Biochemist: The target is a DUF924-domain-containing protein from Mortierellaceae: MTVPVATAAAISTSKRLLDFWFKGHVPGQPFKRENFLFWYSSTPELDDRLRSEFKDSTERALVDKDFRDSLTSTGEGTVALTLLLDQIPRNIFRNSPRPFTEFDPLARQVVKEALAKKSCMAVHPFFRHFLYMPLMHSENVEDQAACVREFTKEFNNAEPDLKDMFKDYLAYAKSHEAVIQKFGRFPHRNSILGRTPTKAEKTHMETSSDRW

The starting design is a 93-residue minibinder: MSKEEREKMLDDVLEEMKKEFKNFPKEFRSKLEKAMREFKETFKDLFENDTPEDIVIKLYMYFSMKGGLSREELEEVQKVVEKVLKKLEEKEQ

A model of the two together, with the target as the first chain:
């Protein structure tokens, strides 16, 4: 009698999502500009593709603990689950509070448990850098500090081909941390979350004249 | 490349981006210009080997990650990014 460590559904989802998200990138190959443009694309075509391929998996990841536990049994599955809870909802539920109110809290829990178990360390750093994004998206100051610490470790330990990537992500992490240190939340979310802006937040979001 | 040369390269890329944004609505332009000032401070110590194209890509990532831009606004920025990248590649050839 054999019981698989992870279900067939979890293995299939992990392989499909990682291949799609990383476009079949093999660690050690030069990092390509089209990966960045892809990851940060806001086109309806990408959103439609992600919705058709992964919406059911993202909804399942929200409510099905056994599915989540199957995914987190491997490093790759943990990255896939993190993408399903942190990245995919931002694409497929645009202009909805759902990414912030429903998915982000669970994504943070997944990441914190993965860091405590060190299960993410079995994954190549190229894939692993998305594992820290739920911390960067957190409105909790301690989560922000943890994000900066993890990207600092990654930058310090990075092989030459990833050093620039991690330096950039560390800079982004510090920029997010500064906003949370100043306001305790991300002011750009206030409208979608029905939160009244403070005077300081309004000033922060306002721009000066076109002069520099 | 010297520190001064890298700083000039950063300023030149940011000016090119501003030129491309000039016809955007005023509120949208103002958000982008504020973000570009913050970007310059965040990335003032560029890598020695960064190219103008690398700066454009880093700037786009910054706009994406910062928040505060709608999907439609990010689409318009992406069109500008692709246009500027194409111009930079043509100048190299």
């Amino acid at each position: 009698m054999t019981v698989p460590v992870a279900t067939a559904a979890a293995i299939s989802t992990s392989k499909r999502l990682l291949d799609f998200w990383f476009k079949g990138h093999v660690p050690g190959q030069p990092f390509k500009r089209e990966n960045f443009l892809f990851w940060y694309s806001s086109t309806p075509e990408l959103d439609d593709r992600l919705r058709s391929e992964f919406k059911d998996s993202t909804e399942r990841a929200l409510v099905d603990k056994d599915f989540r536990d199957s995914l987190t049994s491997t490093g790759e599955g943990t990255v896939a689950l993190t993408l399903l809870l942190d990245q995919i909802p931002r694409n497929i539920f645009r202009n909805s509070p759902r990414p912030f109110t429903e998915f982000d809290p669970l994504a943070r829990q997944v990441v914190k448990e993965a860091l405590a178990k060190k299960s993410c360390m079995a994954v190549h750093p190229f894939f692993r850098h998305f594992l820290y994004m739920p911390l960067m998206h957190s409105e909790n100051v301690e989560d922000q500090a943890a994000c900066v610490r993890e990207f600092t470790k990654e930058f310090n330990n990075a092989e030459p081909d990833l050093k620039d990537m991690f330096k950039d992500y560390l800079a982004y992490a510090k920029s997010h941390e500064a906003v949370i240190q100043k306001f305790g939340r991300f002011p750009h979310r206030n409208s979608i979350l029905g939160r009244t802006p403070t005077k300081a937040e309004k000033t922060h979001m306002e721009t000066s004249s076109d002069r520099w | 490349m010297s520190k001064e040369e890298r700083e000039k390269m950063l300023d030149d890329v940011l000016e090119e981006m501003k030129k491309e944004f000039k016809n955007f609505p005023k509120e949208f332009r103002s958000k982008l210009e504020k973000a570009m000032r913050e970007f310059k401070e965040t990335f003032k110590d560029l890598f020695e080997n960064d190219t103008p194209e690398d700066i454009v890509i880093k700037l786009y990532m910054y706009f994406s990650m910062k928040g505060g831009l709608s999907r439609e606004e990010l689409e318009e920025v992406q069109k500008v990014v692709e246009k500027v990248l194409k111009k930079l590649e043509e100048k190299e050839q």

How does it sit?

Structural biologist: No binder here has been made or tested; structures and outcomes alike are predictions. Binder helix 3 lies against the target's F36, Y40 and Y172. Helix 2 reaches target residues 167–172 and 204–212, while helix 4 meets S42, P44 and R94.

Biochemist: The first candidate changes M to I at position 61 and K to F at 66, in helix 3. M61 touches target F36, Y40, Y169 and Y172; K66's backbone hydrogen-bonds to H188. Does the pair strengthen binding?

Structural biologist: Yes, predicted binding is far stronger, making this the current lead. I61 keeps those neighbours except Y169, and F66 rests against target S175 and H176. Better hydrophobic packing is plausible, though neither change can be credited alone.

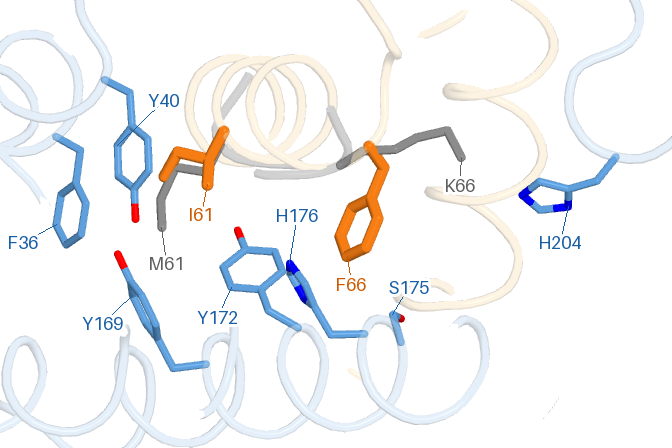
Changes M to I at 61 and K to F at 66 (old gray, new orange), with target residues including Y40, Y172 and H176 in blue. Throughout, dashed lines are the polar contacts of just the one model drawn; only those that persist from model to model count as bonds in the text.

Biochemist: Rate E to A at position 53, in helix 3 against target R33: helps, hurts or neutral?

Structural biologist: Neutral in the prediction, so the lead stays. Alanine still touches R33, suggesting the charge adds little.

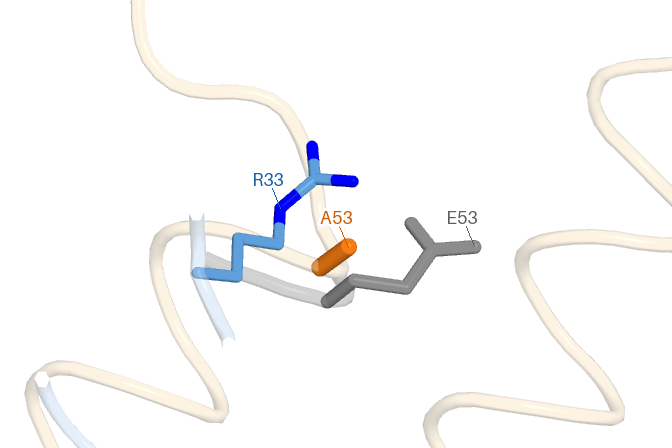
E to A at 53, beside target R33.

Biochemist: In helix 2, take K to H at position 34 and F to M at 43. K34 hydrogen-bonds to target H204's backbone; F43 contacts D168, A171 and Y172. Gain or loss?

Structural biologist: A predicted loss. H34 keeps the bond and adds packing, but M43 retains only Y172. Losing the ring's broad coverage may be the cost.

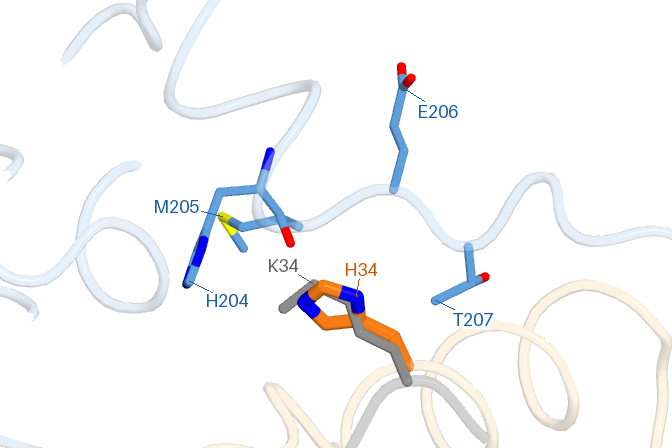
K to H at 34, near target H204 and T207.

Biochemist: Should E to P at position 53, against target R33, and V to I at 81, in helix 4 grazing target L37, go into affinity maturation?

Structural biologist: Optional; predicted binding is about the same, and the lead stays. Both keep their contacts, and new ones elsewhere bring no evident benefit.

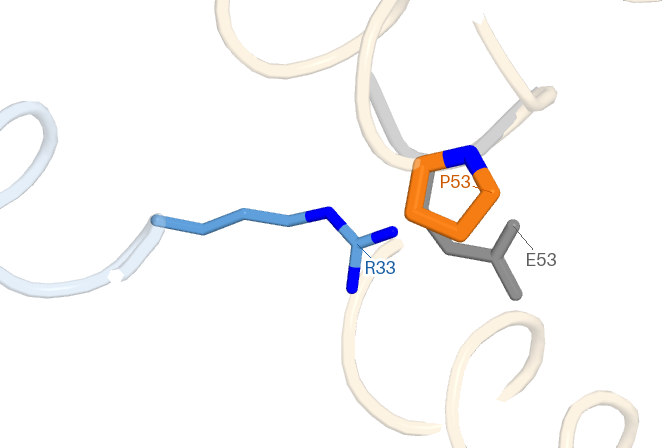
E to P at 53, beside target R33.

Biochemist: What does D to L at position 50 do? This loop aspartate sits near the like-charged target D164.

Structural biologist: It weakens predicted binding. Leucine hardly reaches D164, while binder I57 and Y62 lose their packing against L37 and Y172, perhaps outweighing any relief from repulsion.

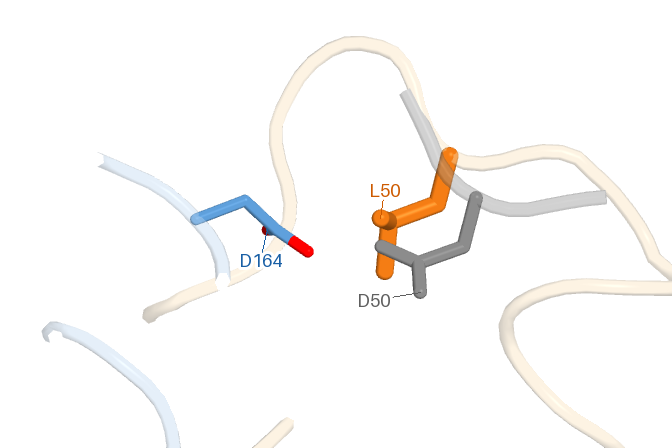
D to L at 50, near target D164.

Biochemist: Next come F to V at position 43, against target D168, A171 and Y172, and K to R at 58, in helix 3 and salt-bridged to D168. Is binding stronger?

Structural biologist: No, it is predicted to be far weaker. The binder cannot be placed reliably, so new contacts are unknown. Shrinking F43 is again a suspect, but arginine could contribute.

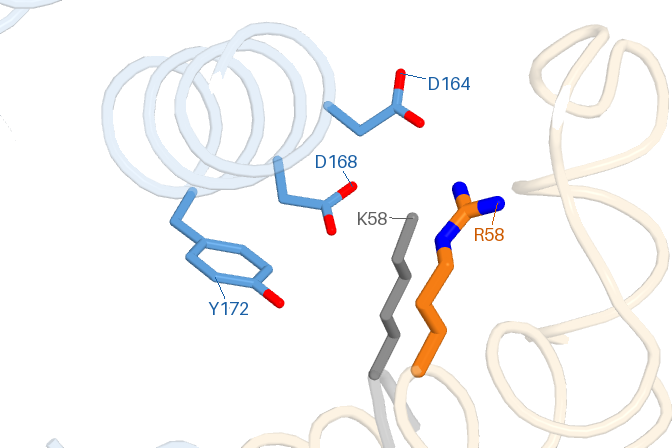
K to R at 58, with target D164, D168 and Y172.

Biochemist: How do you rate L to Y at position 74 with E to P at 75? In helix 4, L74 skims target Y40 and S42, and E75 skims S42 and P44.

Structural biologist: They hurt predicted binding badly. Neither new residue holds a consistent target contact. Proline may disturb the helix, or tyrosine may fit poorly.

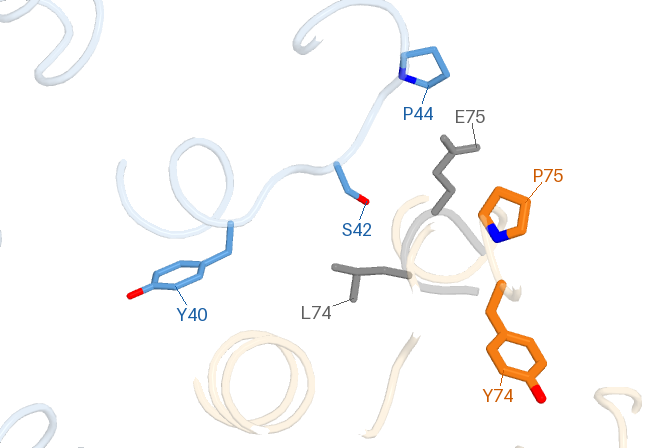
L to Y at 74 and E to P at 75, near target Y40, S42 and P44.

Biochemist: Consider E to D at position 33 and Q to D at 78. E33, in helix 2, packs against and hydrogen-bonds to target W212; Q78, in helix 4, touches S41. Gain or loss?

Structural biologist: A loss, as modelled. D33 has no lasting contact, and D78 only brushes target residues 41–43. Both may be too short.

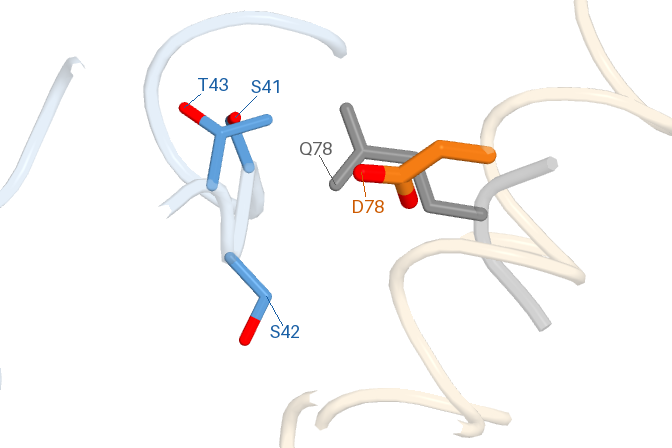
Q to D at 78, near target S41, S42 and T43.

Biochemist: Should T to I at position 42 go forward? This helix 2 threonine lightly touches target A171 and S175.

Structural biologist: It is optional, with computed binding about level, so the lead keeps threonine. Isoleucine is just as peripheral.

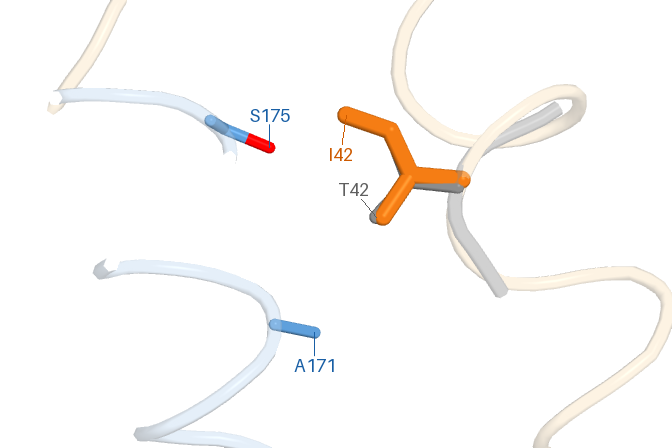
T to I at 42, near target A171 and S175.

Biochemist: What happens with S to I at position 64, in helix 3 against target Y40?

Structural biologist: Predicted binding weakens sharply, and no dependable arrangement emerges. Isoleucine may be too large there, though there are no contacts to confirm that.

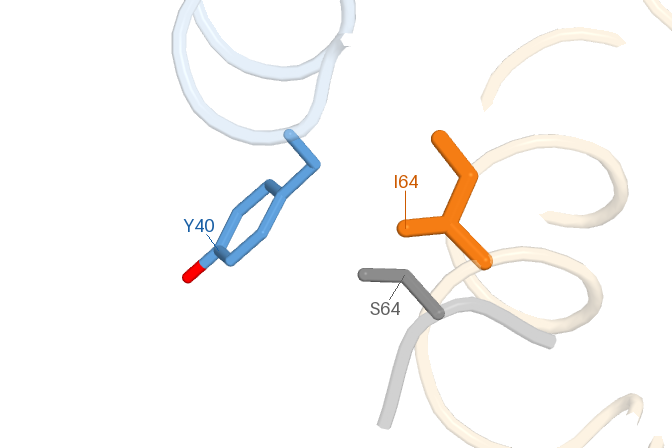
S to I at 64, beside target Y40.

Biochemist: Does L to R at position 46 strengthen binding? This helix 2 leucine touches target K167 and hydrogen-bonds to it through its own backbone.

Structural biologist: No, modelled binding weakens. Arginine bonds to K167's backbone and contacts K167 and A171, but putting a positive charge beside lysine may be unfavorable.

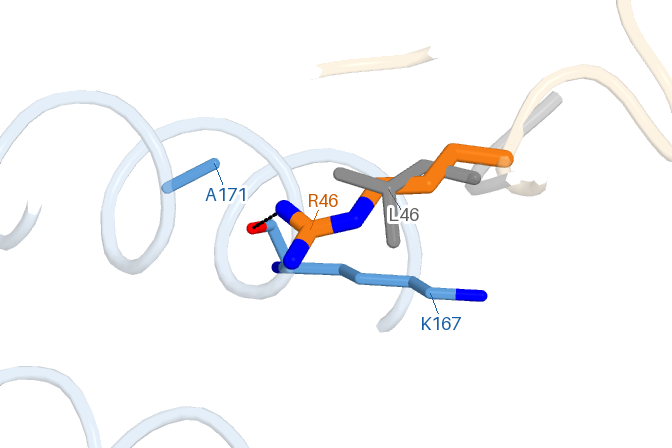
L to R at 46, with target K167 and A171.

Biochemist: Rate S to V at position 64, against target Y40, together with E to Q at 75, which skims target S42 and P44.

Structural biologist: The pair helps predicted binding and becomes the current lead. V64 lies against Y40, while Q75 packs against S42 and hydrogen-bonds to its backbone. Valine may fit where the larger isoleucine cannot, but the gain could come from either change.

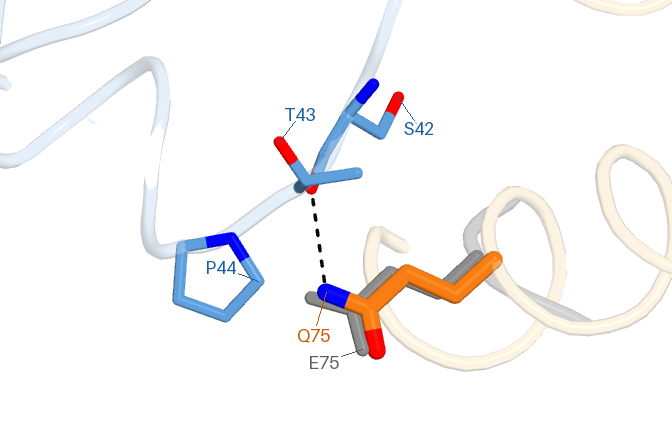
E to Q at 75, near target S42, T43 and P44.

Biochemist: Is V to Y at position 81, just grazing target L37, a gain or a loss?

Structural biologist: A large predicted loss. Tyrosine packs against L37, but binder I57 loses that contact, and L46 and Q75 lose their hydrogen bonds. Since isoleucine seems tolerated here, the bulkier ring probably shifts the binder.

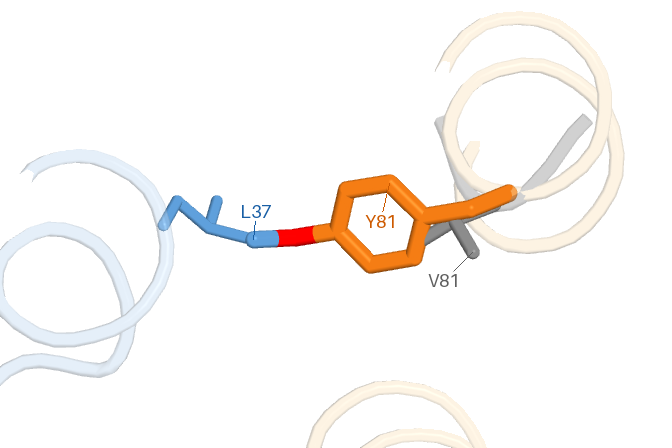
V to Y at 81, beside target L37.

Biochemist: Should R to Y at position 71 be carried forward? This helix 4 arginine salt-bridges to target D47 and touches P44 and the like-charged R94.

Structural biologist: Yes, it boosts predicted binding and joins the current lead. Tyrosine hydrogen-bonds to D47 and rests against S42 and R94, plausibly keeping a polar link without the repulsion. Binder E48 also gains a salt bridge to K167.

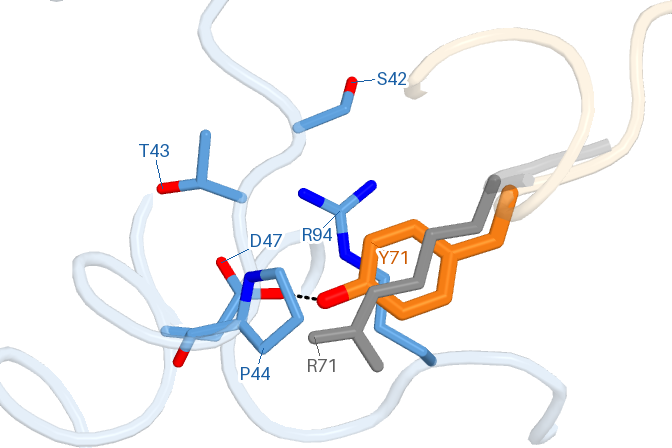
R to Y at 71, with target S42, D47 and R94.

Biochemist: What do K to Q at position 34 and F to I at 66 do? K34 bonds to target H204's backbone and lies along residues 205–207; F66 contacts S175 and H176.

Structural biologist: They greatly weaken computed binding. Q34 only brushes target residues 207–209, I66 has faint contacts around H188 and W212, and binder E48's salt bridge disappears. Either change may remove an anchor.

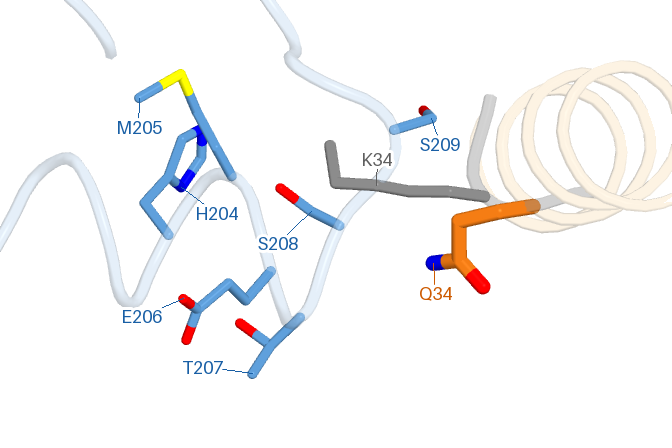
K to Q at 34, alongside target H204 through S209.

Biochemist: Does Y to W at position 62 beat the current lead? This helix 3 tyrosine now scarcely touches target Y172.

Structural biologist: Yes, stronger binding is predicted, and the change is kept. Tryptophan packs against Y172 and S175, its larger ring system probably filling spare room.

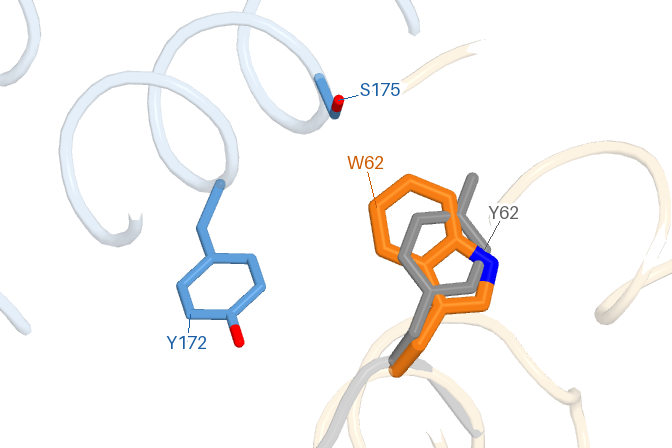
Y to W at 62, beside target Y172 and S175.

Biochemist: Which candidate is best overall?

Structural biologist: That one, carrying I61, W62, V64, F66, Y71 and Q75, with predicted binding far better than at the start: MSKEEREKMLDDVLEEMKKEFKNFPKEFRSKLEKAMREFKETFKDLFENDTPEDIVIKLYIWFVMFGGLSYEELQEVQKVVEKVLKKLEEKEQ

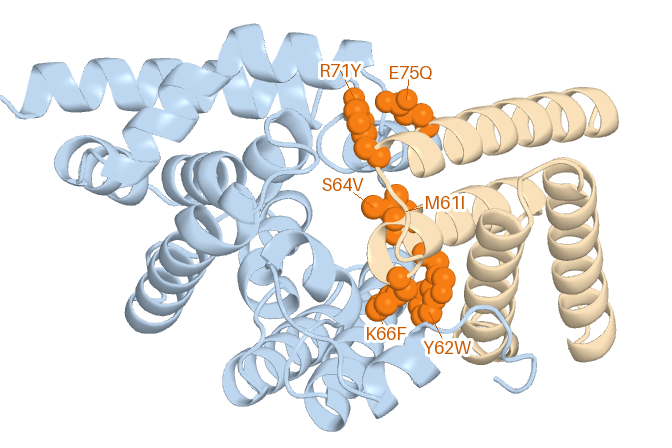
The final complex, with the target pale blue, the binder pale orange and changed side chains as orange spheres.

Biochemist: So what does this target want from a binder?

Structural biologist: The predictions favor a hydrophobic helix 3 face against target F36, Y40, Y172 and H176: compact branched residues at binder positions 61 and 64, and aromatic rings at 62 and 66, alongside I57, Y60 and M65. They favor retaining F43's ring, K34's hydrogen bond and K58's salt bridge, and placing neutral hydrogen-bonding residues at 71, 75 and 78. Several of these preferences rest on paired changes; only the gains at 62 and 71 are isolated.

Binder positions 42 and 53 look tolerant. The predictions argue against isoleucine at 64, tyrosine at 81, arginine at 46, leucine at 50 and, less certainly, proline at 75.